User: The target is a baseplate protein from Salmonella, possibly just one domain of it.

Target sequence: MLRNESSQVTIGNDWTQITDGRADEVIQFYVVVDICRSPTRPAKDAPSLRYEATTVTITAPDIAWIRTVYVDSAIANIW

Starting nanobody, numbered sequentially along the chain: DVQLQASGGGSVQAGGSLRLSCVASQNINILGGMGWYRQVPGSQRERVALILDGRIHYAGSVEGRFTISRDNAKNSIYLQMNNLKPEDSAVYYCRALYNGDYWGQGTQVTVSS

Everything said here about structures and binding comes from computed predictions, not measurements.

What happens when the binder takes L50R, L52M and Y98V?

Expert: Predicted binding is far weaker. In the parent, CDR2 residues Leu50 and Leu52 both rest against the target's Trp79, with Leu50 also meeting Val26 and Leu52 meeting Thr55. Tyr98 in CDR3 hydrogen-bonds through its backbone to target Gln8. The variant cannot be placed reliably. A charged arginine may suit that hydrophobic patch poorly, but the substitutions are not tested separately.

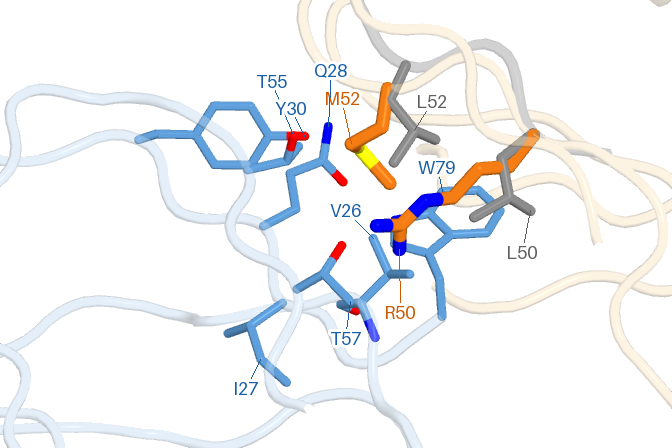
L50R and L52M overlaid on the parent's pose near target Val26, Thr55 and Trp79, with old side chains gray, new ones orange and target residues blue. These views use one predicted model apiece and draw its polar contacts as dashes; the discussion ignores those that don't recur across predictions.

User: What about G32P, Y98N and N99I?

Expert: This variant scores far below the parent, with no dependable pose. The backbone of Gly32 in CDR1 normally hydrogen-bonds to target Gln28, while Tyr98 bonds to Gln8 and Asn99 only grazes it. Proline restricts the backbone and lacks an amide hydrogen, so it could disturb the Gln28 bond.

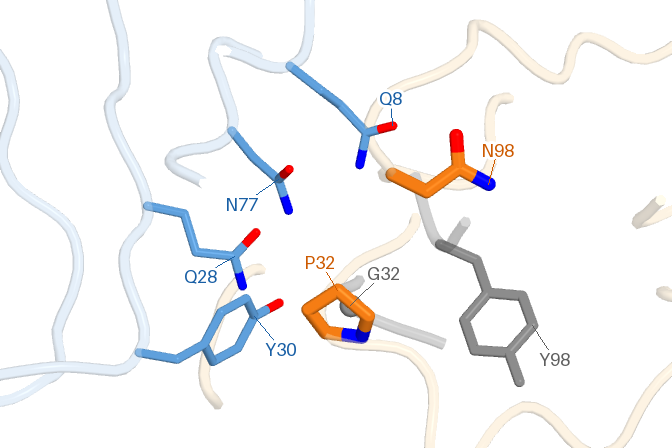
G32P and Y98N overlaid on the parent's pose, with target Gln8 and Gln28.

User: How do H57Y, L97G and G100S fare?

Expert: They weaken predicted binding sharply. The parent's His57 lies against target Val26, Gly100 brushes Gln8, and Leu97 nestles among Ser7, Gln8, Asn77 and Trp79. Glycine leaves no side chain to fill that space, a plausible contributor, although the new arrangement is too uncertain to read.

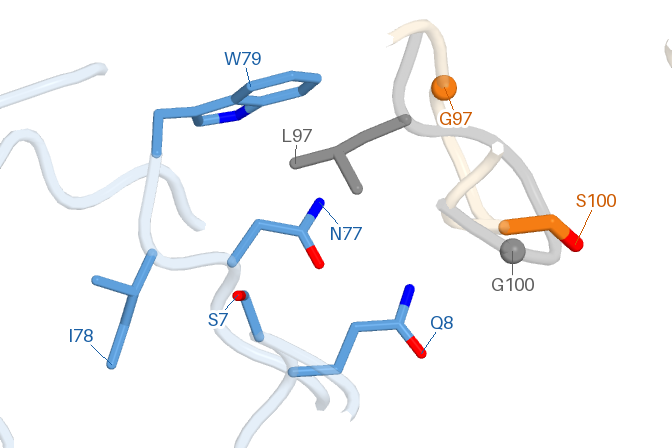
L97G and G100S beside target Ser7, Gln8, Asn77 and Trp79.

User: And D53L, R55S and L97F?

Expert: The result is again far below the parent. In CDR2, Asp53 hydrogen-bonds to target Gln28 and Arg55 to Thr54. Leucine's side chain cannot make such a bond, serine has much less reach, and phenylalanine may crowd the space Leu97 occupies. With no trustworthy pose, these remain possibilities.

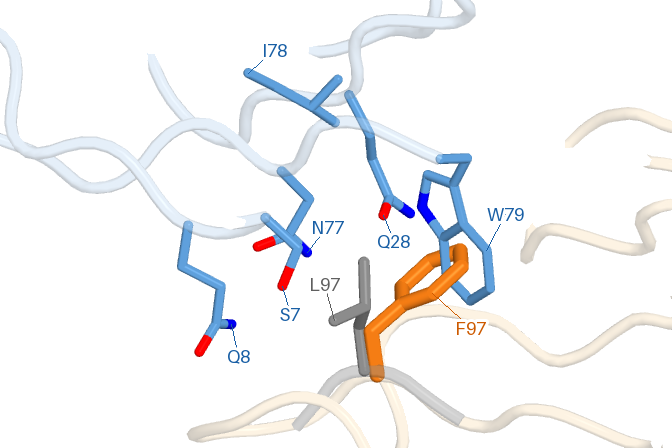
L97F overlaid on the parent's pose, among target Ser7, Gln8, Asn77 and Trp79.

User: What do G33A, R95N and L97V do?

Expert: Predicted binding becomes much weaker, and the placement is unresolved. The parent's Gly33 has only marginal contact with target Trp79, but Arg95 and Leu97 in CDR3 both press against it. Asparagine and valine are shorter, so they may leave the tryptophan less well covered.

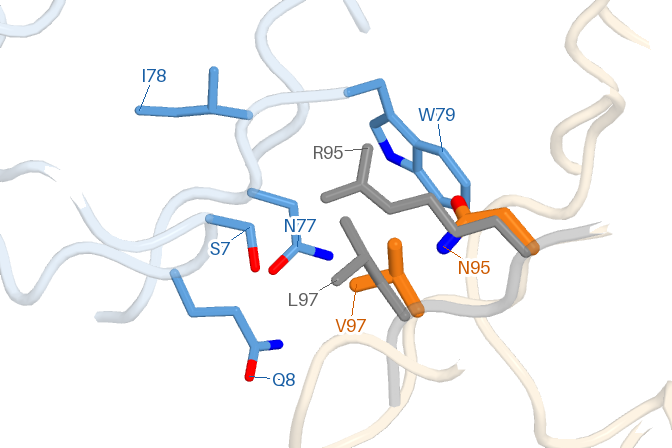
L97V and R95N overlaid on the parent's pose, near target Asn77, Ile78 and Trp79.

User: Suppose the substitutions are L52A, Y98R and G100A.

Expert: That variant scores below the parent. Binder Leu52 packs against target Thr55 and Trp79, whereas Ala52 merely skims Gln28 and Thr55. Arg98 keeps the backbone bond to Gln8, and Ala100 stays at the edge of that residue, as glycine does. Framework Arg47 picks up packing with Trp79. The lost leucine packing is the likeliest cost, though it is not isolated.

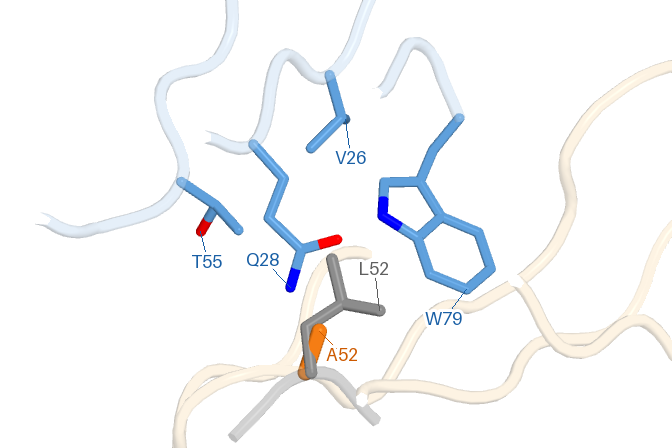
L52A with target Gln28, Thr55 and Trp79.

User: How about M34F, L50V and R95N?

Expert: Together they make predicted binding far weaker. In the parent, Met34 in CDR1 is just within reach of target Trp79, while Leu50 and Arg95 pack against it. The variant adds bulk at 34 and shortens the other side chains. No reliable pose emerges to show which change matters.

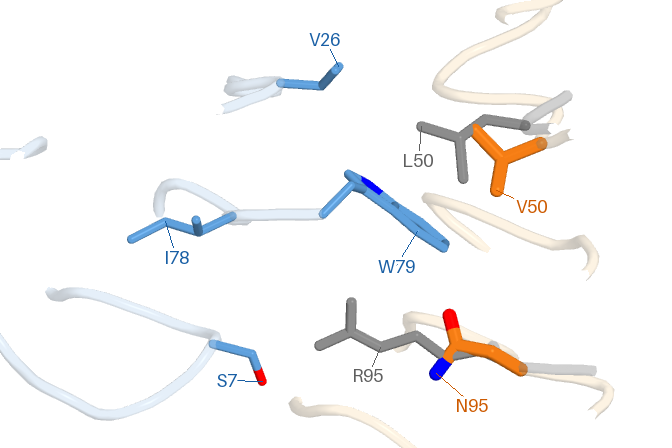
R95N and L50V overlaid on the parent's pose, beside target Val26 and Trp79.

User: What is the outcome of G33F, M34E and D101S?

Expert: It falls far below the parent, without a settled pose. Binder Gly33 and Met34 hardly meet target Trp79, but Asp101 in CDR3 both packs against and hydrogen-bonds to Ser7. Serine may not reproduce that bond. Position 34 also usually faces a nanobody's core, where glutamate could be disruptive.

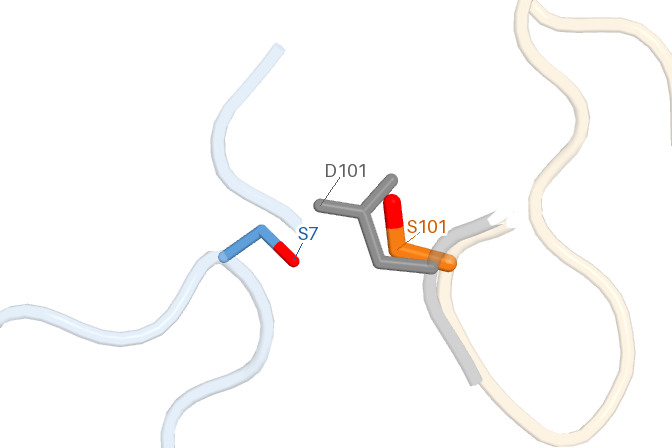
D101S overlaid on the parent's pose, next to target Ser7.

User: And L50I, R95S and Y98H?

Expert: Predicted binding is much weaker here too. Isoleucine keeps the hydrophobic character Leu50 brings to target Val26 and Trp79, and histidine could in principle keep Tyr98's backbone bond to Gln8. Serine, however, removes most of the side chain Arg95 lays against Trp79. That makes it a suspect, but the variant's contacts cannot be determined.

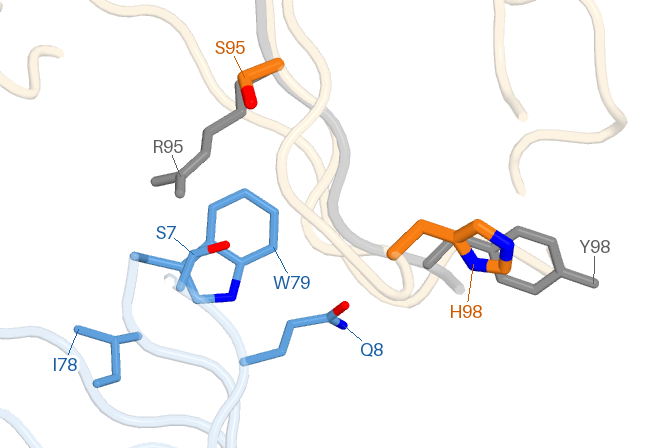
Y98H and R95S overlaid on the parent's pose, with target Gln8, Ile78 and Trp79.

User: What does L52K do alone?

Expert: It drops the design far below the parent and leaves no credible pose. Binder Leu52 offers a branched hydrophobic surface to target Thr55 and Trp79. Lysine is slimmer, more flexible and charged. Taken with the alanine variant, this suggests that the position needs nonpolar bulk.

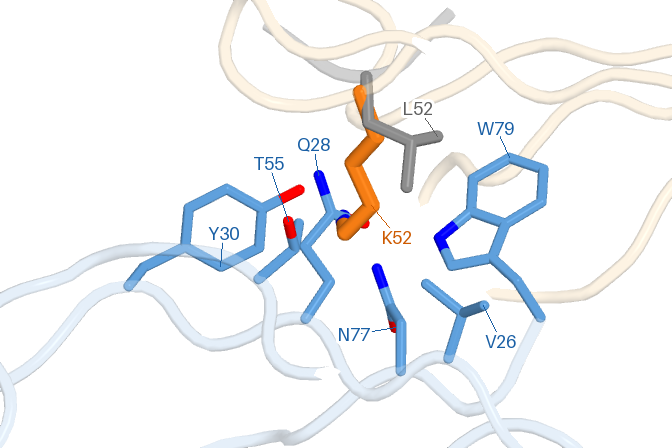
L52K overlaid on the parent's pose, near target Gln28, Thr55 and Trp79.

User: What about G35T, G100Y and D101Y?

Expert: Predicted binding weakens greatly. The parent's Gly35 and Gly100 only lightly touch target Trp79 and Gln8, respectively, and Asp101 bonds to Ser7. Every replacement is larger, so crowding or loss of the Ser7 bond could be responsible. The pose is too doubtful to tell.

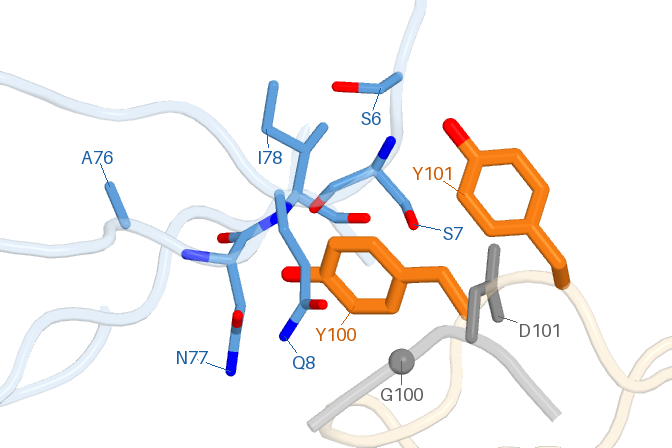
D101Y and G100Y overlaid on the parent's pose, beside target Ser7 and Gln8.

User: How do G32L, L97M and Y98R fare?

Expert: Predicted binding is stronger, and this variant becomes the parent. Leu32 keeps glycine's backbone bond to target Gln28 and adds packing against Tyr30, whose ring suits a hydrophobic neighbor. Met97 meets Ser7, Gln8, Asn77 and Trp79, just as leucine does, and Arg98 preserves the backbone bond to Gln8.

Elsewhere, binder Asp53 gains a hydrogen bond and packing with target Tyr30, and Arg95 now bonds to the backbone of Ile78. Engaging Tyr30 plausibly helps, but no substitution can take the credit alone.

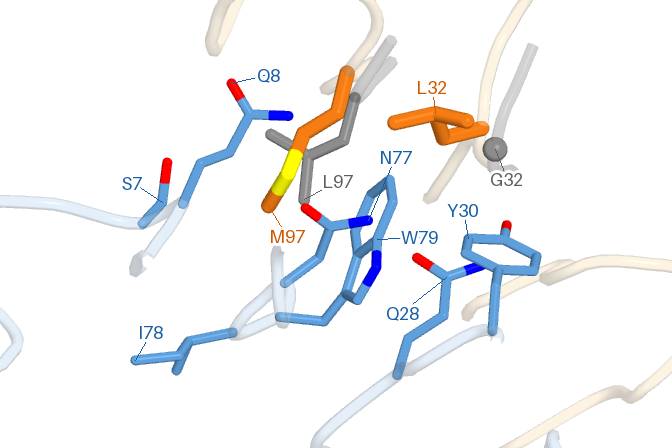
L97M and G32L with target Gln8, Gln28, Tyr30, Asn77 and Trp79.

User: What happens with G100N on that parent?

Expert: It scores far lower, and its position on the target is uncertain. In this parent, the backbone of Gly100 hydrogen-bonds to target Gln8. Asparagine has a backbone too, so the problem may be the room its side chain needs or a change in the loop's shape. That fits the lower results of the variants carrying serine, alanine or tyrosine here.

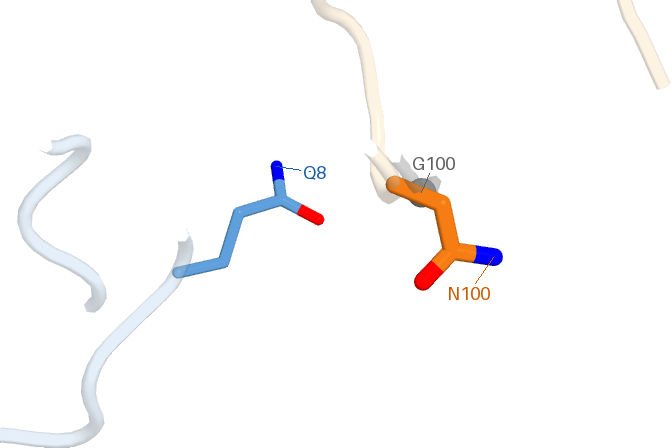
G100N overlaid on the parent's pose, next to target Gln8.

User: And L50R, L52P and D101L?

Expert: Predicted binding is far weaker than the parent's. Arginine brings charge to where Leu50 meets target Val26 and Trp79, proline replaces Leu52's packing side chain with a backbone constraint, and leucine cannot make Asp101's hydrogen bond to Ser7. Any of these could contribute, and there is no firm pose to distinguish them.

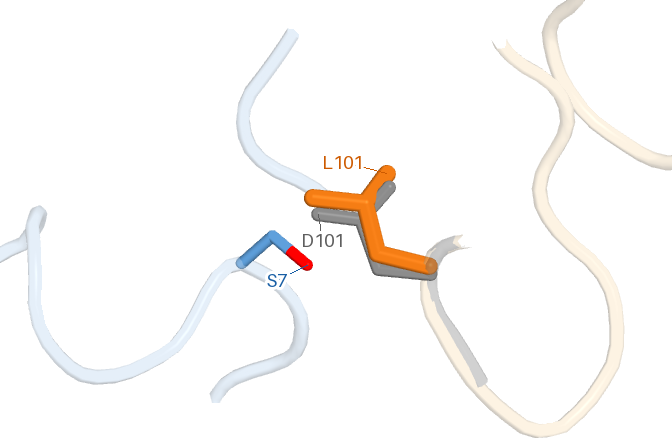
D101L overlaid on the parent's pose, beside target Ser7.

User: What does R95K do?

Expert: It scores far below the parent. Binder Lys95 still packs against target Trp79, but hydrogen-bonds to Ser6 instead of the Ile78 backbone. Binder Arg98 also loses its backbone bond to Gln8, and Asp101 its packing on Ser7, although His57 gains a bond to target Thr57. Positive charge alone appears insufficient: arginine's broad guanidinium group may hold CDR3 in register in a way that lysine, asparagine and serine cannot.

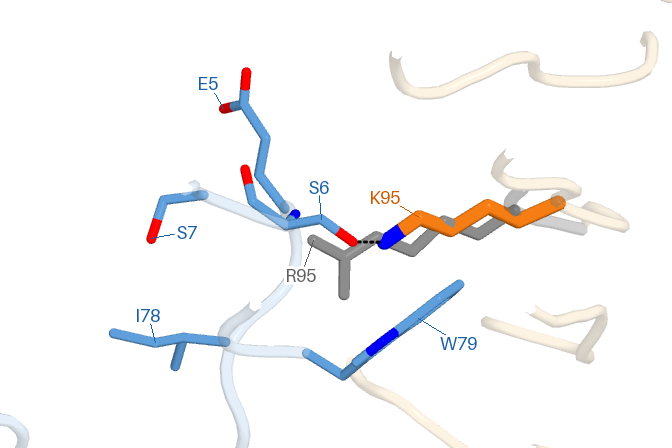
R95K with target Ser6, Ser7, Ile78 and Trp79.

User: How about L32G, G33A and D53Y?

Expert: Predicted binding is much weaker, with no clear placement. Returning to Gly32 removes the side chain that leans on target Tyr30. Tyrosine at 53 replaces the compact aspartate that bonds to Gln28 and Tyr30, while Ala33 adds a methyl group near Trp79. The starting design holds a pose with Gly32, so that reversal probably isn't the whole explanation.

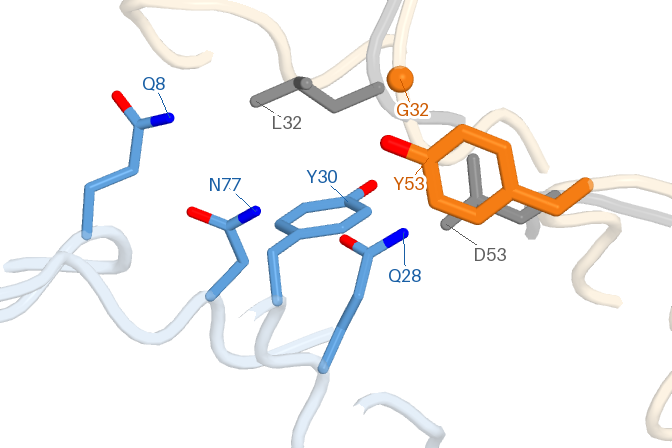
D53Y and L32G overlaid on the parent's pose, near target Gln28 and Tyr30.

User: What about L50V by itself?

Expert: It scores above the parent and is carried forward. Binder Val50 gives up leucine's contact with target Val26 but stays against Trp79. Framework Tyr37 now packs on Trp79 too, Leu52 reaches Gln28, and His57 hydrogen-bonds to target Thr57. The smaller hydrophobic side chain may let its neighbors settle closer. The earlier loss with L50V therefore probably reflects M34F, R95N or the different parent.

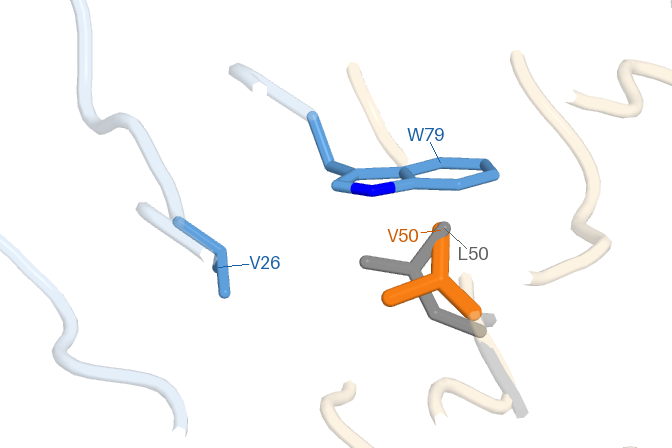
L50V beside target Val26 and Trp79.

User: Which design is best overall?

Expert: The one carrying G32L, L50V, L97M and Y98R. Its predicted binding is far stronger than the starting design's, and its interface is modelled with confidence.

Final sequence: DVQLQASGGGSVQAGGSLRLSCVASQNINILLGMGWYRQVPGSQRERVAVILDGRIHYAGSVEGRFTISRDNAKNSIYLQMNNLKPEDSAVYYCRAMRNGDYWGQGTQVTVSS

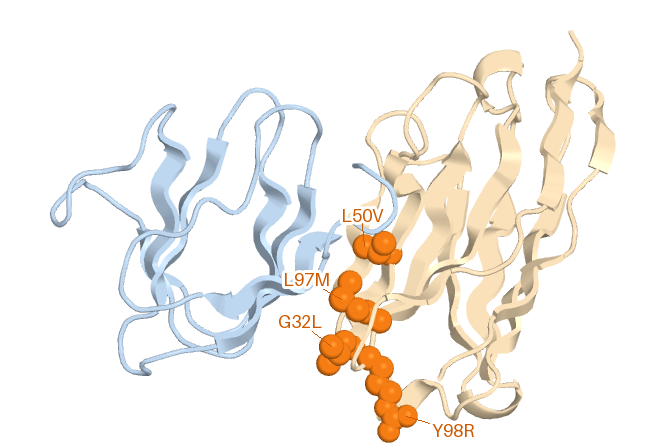
The whole final complex, with the target pale blue, the binder pale orange and side chains that differ from the start as orange spheres.

User: What does this target want from a binder?

Expert: The predictions favor a snug enclosure of target Trp79 by binder Tyr37, Val50, Leu52, Arg95 and Met97. Position 50 does best with a small hydrophobic residue, 52 with leucine's nonpolar bulk, and 97 with methionine or leucine. Position 95 favors arginine, which also bonds to the Ile78 backbone.

Around that center, binder Leu32 and Asp53 supply packing and hydrogen bonds at target Gln28 and Tyr30. Binder Arg55 and His57 cover the stretch containing Thr54, Thr55 and Thr57. Framework Arg47, never varied, packs on target Val26 and bonds to the backbones of Asp24 and Trp79. In CDR3, the backbones of Arg98 and Gly100 hold target Gln8, while Asp101 holds Ser7.

The clearest things to avoid are lysine at 52 or 95 and asparagine at 100, each sharply weakening predicted binding on its own. The predictions also lean against charge at 50, shorter side chains at 97, larger ones at 33 to 35, and replacing Asp53 or Asp101, though that evidence comes only from combined substitutions.